The target was nucleoside diphosphate kinase 3, represented by this sequence: GSMLTILPLVLTPAAYSGVNERTFLAVKPDGVQRRLVGEIVRRFERKGFKLVALKLVQASEELLREHYAELSERPFYSRLVKYMSSGPVVAMVWQGLDVVRASRALIGATDPGDAMPGTIRGDFCVEVGK

The starting binder was a nanobody (VHH): QVQLVESGGGMVQPGGSLRLSCAASGFKRPAFQEAWVRRAPGKGPEWVSTIINLYGMTYYADSVKGRFTISRDNAKNTLYLQMNSLKPEDTALYYCARVEVPPSEDGYEEKIYWGQGTQVTVSS

Modelled complex:
């Protein structure tokens, strides 16, 4: 995973209702710096997903240290905090039929070498971890 | 061992206010996403509000926008729903939900936890 995070959003206690399913998508600082926000939005809208919410936001190092506190003894911790605070993130919520699974397919595999051409990671991520 | 416990429900007249709480215990991670969902008598679940704590992103169902406010207290690991200008159609069992994401950011399999619910009844 570089540049993107995808998470299901809690909609109901029972089950997703098809077209009302929602997912969270964040374009991380490197994706924003590379000016990929517009292309990502275009691809999601072309798939027929509805943009429900969008926010441009930069988290402070203090907030991120608290958020990632359970990783504080891991060797990558300082790098992770500095990366995620290095610039703004575009946080988005998308809605649509089977959007969690479909958005993961649209974005592609975490390792760019395994991500198919035509997916966002396959088209724009050229190195593992970036 | 992990537990979500809702509280603060009760009976209130139309136009009144209530504050729901959802206390989380036993969790090793901070909450990444939390939500309120309600179930009215004879109806299916209805999403009410979501907070994404790290980014300060909140959003609401149209039926409650402007009347309800979701918030949390990170020190107490507690989620809140402030409900103002309550209407009879707000009568429901209110559940909180918590979504955890593995620290690696690349997980596709999130874990979702639910509380047991707290009843809100709005009537004359």

The site combined a largely hydrophobic strand surface of the target (Phe24, Val52 to Lys55, Val57, Val89 to Val93), the stretch from Leu63 to Leu71, the N-terminal segment and Arg104. The binder's CDR2 lay on the strands and reached the helix at target Leu63 to His67. CDR1 and CDR3 both met the N-terminal segment and target Glu70.

All structures and effects on binding came from computational prediction, not laboratory measurement. Residues are numbered sequentially along each chain, not by an antibody scheme. Each variant was compared with its parent, the best design at that point.

## Variant 1: P30N

With P30N, predicted affinity stayed about the same. Pro30 in CDR1 had only grazed target Glu66 and His67, whereas asparagine hydrogen-bonded to the Glu66 backbone and rested against His67. Binder Tyr59 lost contact with target Val52, and the parent was kept.

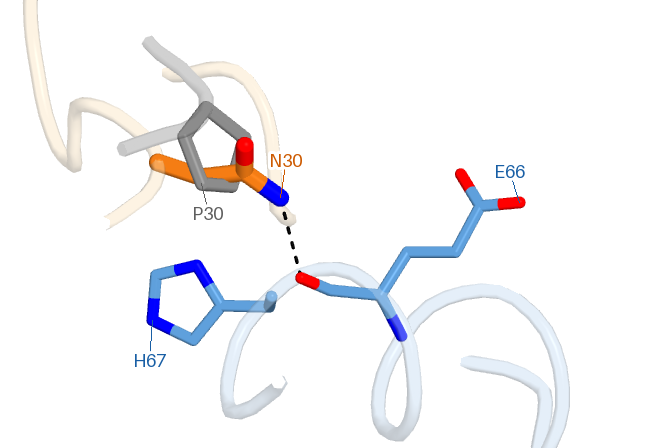
P30N beside target Glu66 and His67, with the old side chain in gray, the new one in orange and target residues in blue. Each close-up shows one of several predicted models, with close polar atoms joined by dashes; the text follows the consensus of the predictions, so the two can differ.

## Variant 2: E109R

With E109R in place, the binder was predicted to bind about equally well. Neither side chain at this CDR3 position steadily touched the target, which may explain why charge reversal was tolerated. Binder Arg98 replaced Arg29 as the salt-bridge partner of target Glu70. The substitution was not retained.

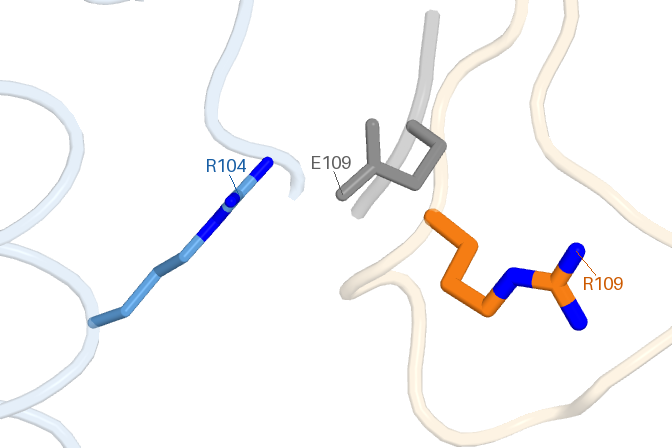
E109R, shown with target Arg104.

## Variant 3: Y55E

In the Y55E variant, the modelled interaction was greatly weakened. Tyr55 in CDR2 had nestled against target Phe24, Val57, Val89 and Ala91 and made a backbone hydrogen bond to target Lys55. The variant could not be placed reliably and was discarded. Burying a carboxylate among these nonpolar residues would probably be costly.

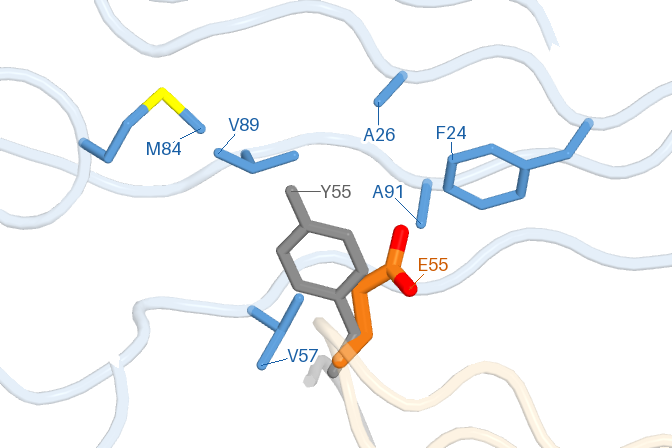
Y55E overlaid on the parent's pose, among target Phe24, Val57, Val89 and Ala91.

## Variant 4: Y55D

The predicted consequence of Y55D was a large loss in complex formation. Again no dependable binding pose emerged. Aspartate carries glutamate's charge on a shorter side chain and presumably could not replace the ring's hydrophobic packing either. Tyr55 stayed.

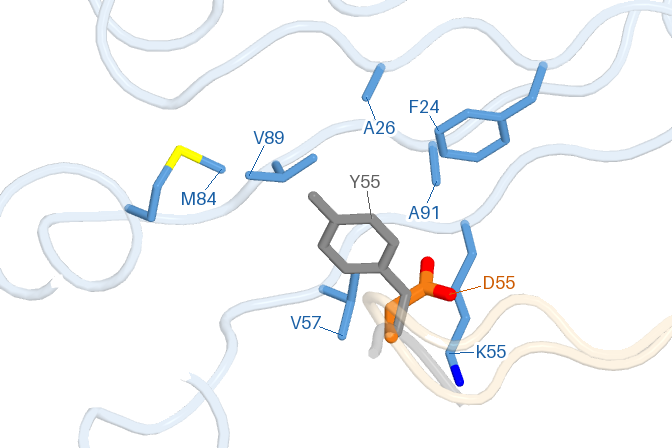
Y55D overlaid on the parent's pose, among target Phe24, Lys55, Val57, Val89 and Ala91.

## Variant 5: D106T

Carrying D106T, the binder was expected to attach about as firmly as the parent, which was kept. Asp106 in CDR3 had only brushed target Thr110 and Arg121, and threonine made no consistent contact. Losses elsewhere, including the salt bridge from binder Arg29 to target Glu70, had little apparent cost.

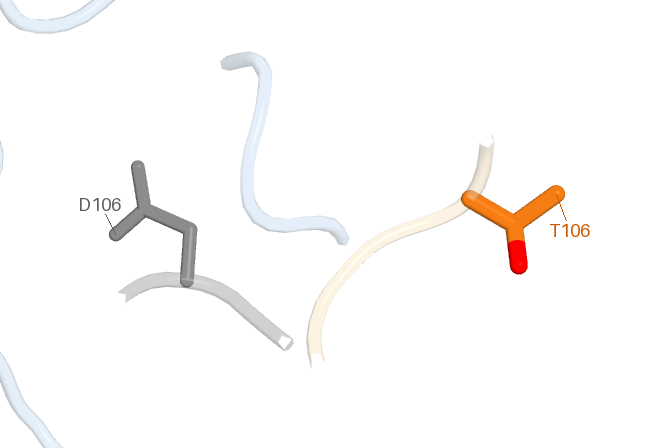
D106T with the parent overlaid on the new pose and no target residue near enough to draw.

## Variant 6: I52P

With I52P, predicted affinity fell sharply. Ile52 in CDR2 had rested on target Phe24, and the variant had no reliable pose. Proline restricts the backbone and lacks an amide hydrogen, so it may have distorted CDR2 as well as removing that packing. It was rejected.

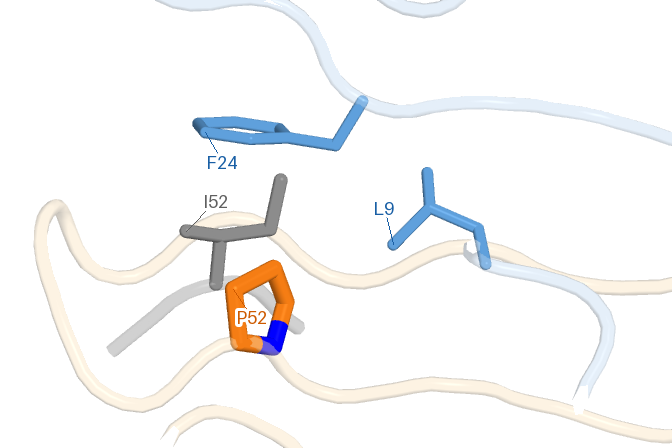
I52P near target Leu9 and Phe24.

## Variant 7: P103V

With P103V in place, computed binding was essentially unchanged. Pro103 in CDR3 had contacted target Glu70 and Leu71, and valine kept only Leu71. Binder Ala35 and Ala97 gained packing on target Leu11, perhaps offsetting contacts lost by binder Arg29, Met57 and Tyr59. The parent remained.

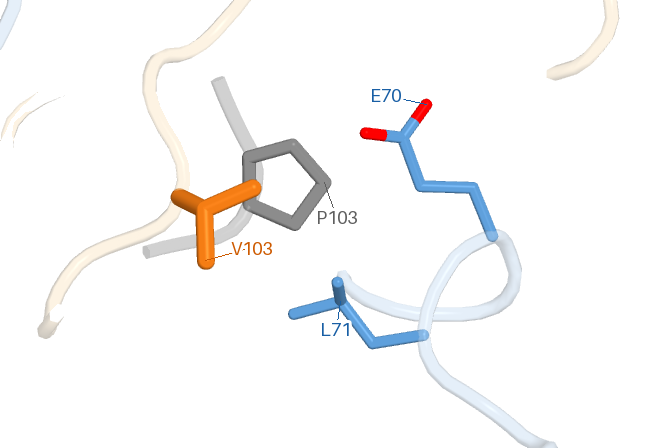
P103V beside target Glu70 and Leu71.

## Variant 8: P30L

In the P30L variant, the modelled interaction was preserved. Leucine lay against target Glu66 and His67, which proline had scarcely reached, while binder Tyr59 again lost target Val52. As with asparagine, closer contact here brought no net benefit, and Pro30 was kept.

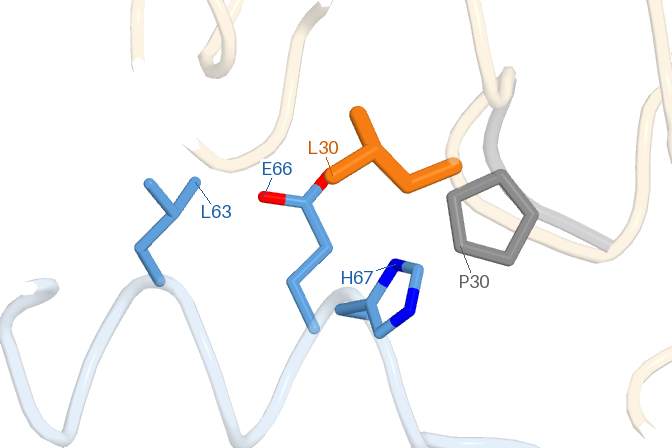
P30L beside target Leu63, Glu66 and His67.

## Variant 9: E110Q

E110Q produced a predicted gain in complex formation. Glu110 in CDR3 had packed against target Pro8, whereas glutamine lightly touched target Val10, Leu11 and Thr12. Binder Asp106 gained a salt bridge to target Arg121, and binder Phe32 lost target His67. Removing a charge beside the mostly nonpolar N-terminal segment may have helped, although the contacts did not establish a cause. This variant became the parent.

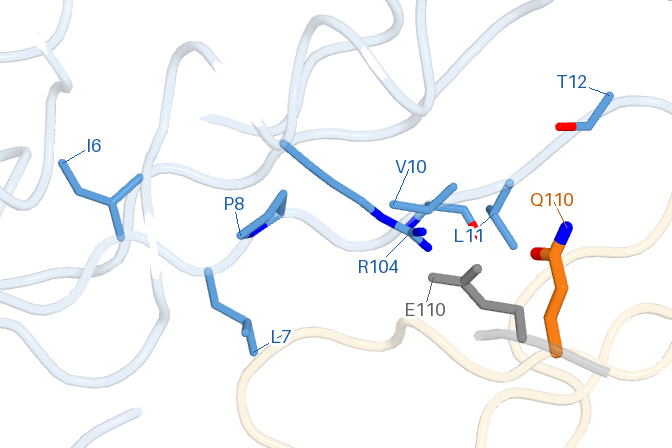
E110Q with target Pro8, Val10, Leu11, Thr12 and Arg104.

## Variant 10: I52M

Carrying I52M, the binder was expected to attach less firmly. Methionine still met target Phe24, but the pose shifted. Despite new CDR1 contacts, binder Phe32 lost target Phe24, framework Trp47 lost target Arg22, and binder Arg29 lost its salt bridge. Together with I52P, this suggested that isoleucine's branched shape helped seat the binder, and Ile52 was retained.

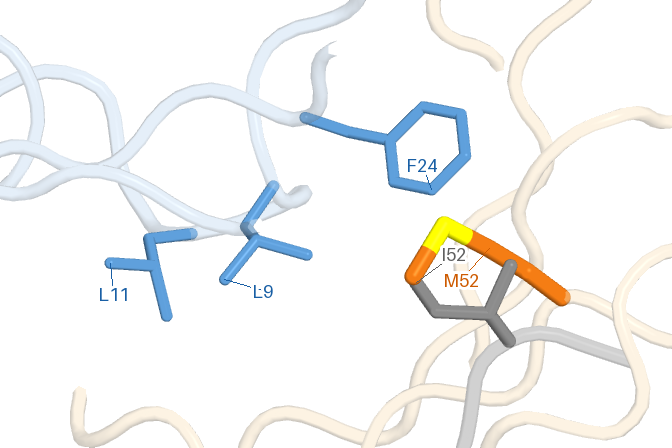
I52M near target Leu9, Leu11 and Phe24.

## Variant 11: Y55I

With Y55I, predicted affinity dropped steeply. In a shifted pose, isoleucine touched only target Lys55, leaving the hydrophobic patch that tyrosine had covered. The backbone hydrogen bonds from binder positions 55 and 56 to that lysine also disappeared. Since acidic and aliphatic replacements all fared poorly, the position probably needed the ring's size and shape as well as its hydrophobicity. The parent was kept.

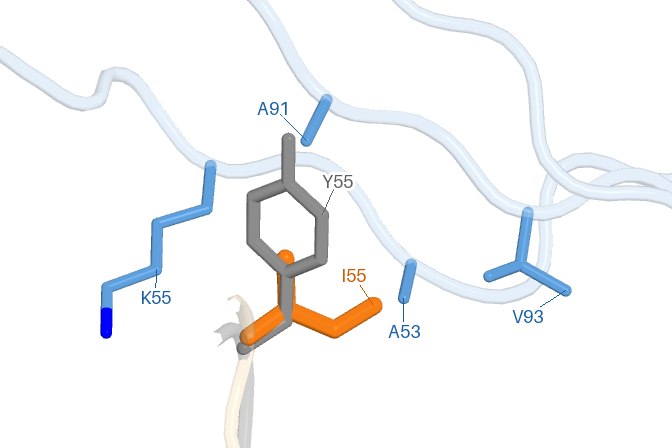
Y55I with the parent overlaid on the new pose, beside target Ala53, Lys55, Ala91 and Val93.

## Variant 12: M57L

With M57L in place, the binder was predicted to bind better. Leucine at this CDR2 position kept methionine's contacts with target Ala53, Leu54, Lys55 and Ala91 and added Met92. In CDR3, Gly107 and Tyr108 gained hydrogen bonds to target Arg104. The branched, less flexible side chain may have fitted the strand surface more snugly. M57L was carried forward alongside E110Q.

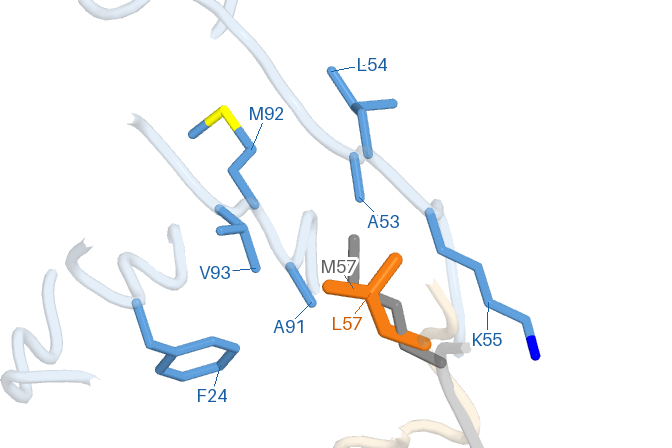
M57L with target Ala53, Leu54, Lys55, Ala91 and Met92.

## Variant 13: L57D

In the L57D variant, the modelled interaction was severely weakened. Aspartate gave up all of leucine's contacts and touched only target Val57. Nearby, binder Tyr55 lost its hydrogen bond to target Lys55 and its packing on target Ala91. A surface that accepted methionine and leucine apparently disfavored a short, charged side chain. Leu57 stayed.

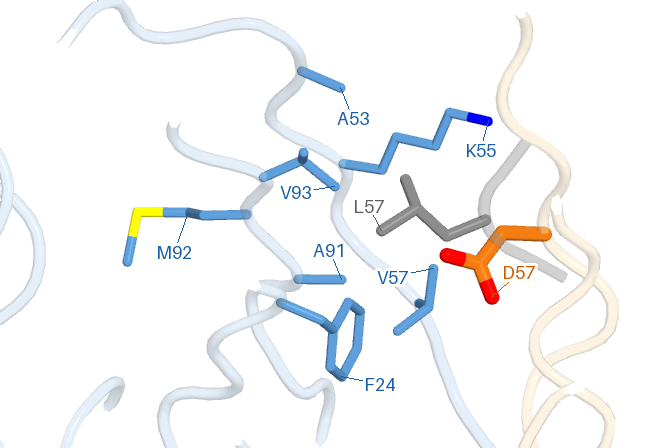
L57D with target Ala53, Lys55, Val57, Ala91 and Met92.

## Variant 14: L54Y

The computed result of L54Y was a large loss in complex formation. Binder Leu54 in CDR2 had sat against target Leu63, Leu64 and His67, and tyrosine kept these while adding target Ala59 and Met84. However, binder Pro30, Leu57 and Tyr59 lost contact with target His67, Lys55 and Ala53, respectively. The bulkier ring may have displaced its neighbors, and it was not adopted.

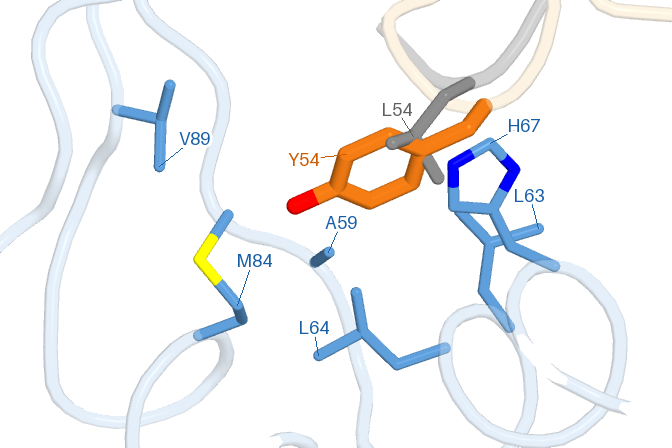
L54Y among target Ala59, Leu63, Leu64, His67 and Met84.

## Variant 15: F32I

Carrying F32I, the binder was expected to attach far less firmly. Phe32 in CDR1 had packed against target Leu7 and Phe24, while isoleucine merely skimmed target Leu7 and His67. CDR3 also lost contacts with target Glu70, Leu71 and Arg104. The ring probably bridged the target's N-terminal segment and strand surface in a way the smaller residue could not. Phe32 was retained.

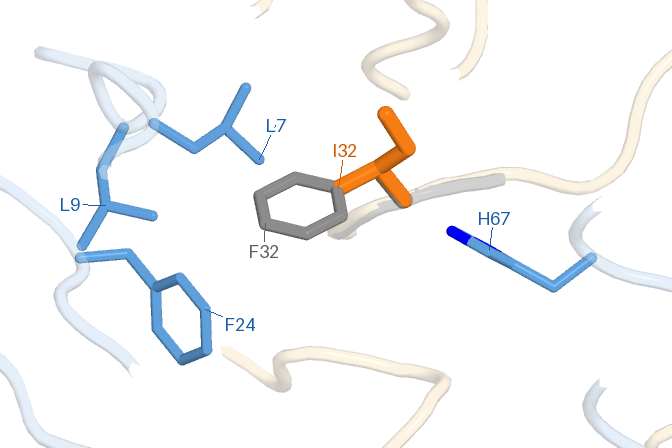
F32I near target Leu7, Leu9, Phe24 and His67.

## Final design and target preferences

The best design combined M57L and E110Q: QVQLVESGGGMVQPGGSLRLSCAASGFKRPAFQEAWVRRAPGKGPEWVSTIINLYGLTYYADSVKGRFTISRDNAKNTLYLQMNSLKPEDTALYYCARVEVPPSEDGYEQKIYWGQGTQVTVSS

It was predicted to bind far better than the starting nanobody, with moderate confidence in the modelled interface.

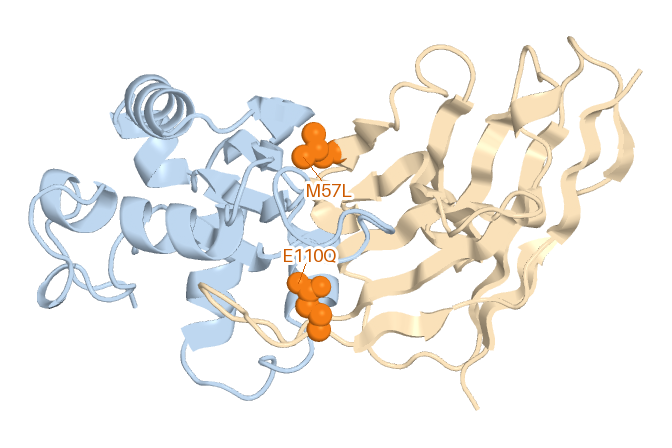
The final complex, with the target in pale blue, the binder in pale orange and the M57L and E110Q side chains as orange spheres.

The predictions favored a closely fitted hydrophobic core on the binder. This meant aromatic rings at positions 32 and 55 and isoleucine at 52 around target Phe24, leucine at 54 against the helix, and leucine at 57 on the strands. Backbone hydrogen bonds from binder Tyr55 and Gly56 to target Lys55 accompanied this packing.

Near the target's N-terminal segment, neutral glutamine was preferred over glutamate at binder position 110. In the final model it hydrogen-bonded to the backbone of target Pro8, while binder Glu105 to Tyr108 made polar contacts that included target Lys28, Arg104 and Arg121. Binder positions 30, 103, 106 and 109 tolerated the substitutions tried in the starting design without benefit.

The predictions disfavored acidic residues at binder positions 55 and 57, isoleucine in place of the rings at 32 and 55, proline or methionine at 52, and the bulkier tyrosine at 54, even though it reached more of the target.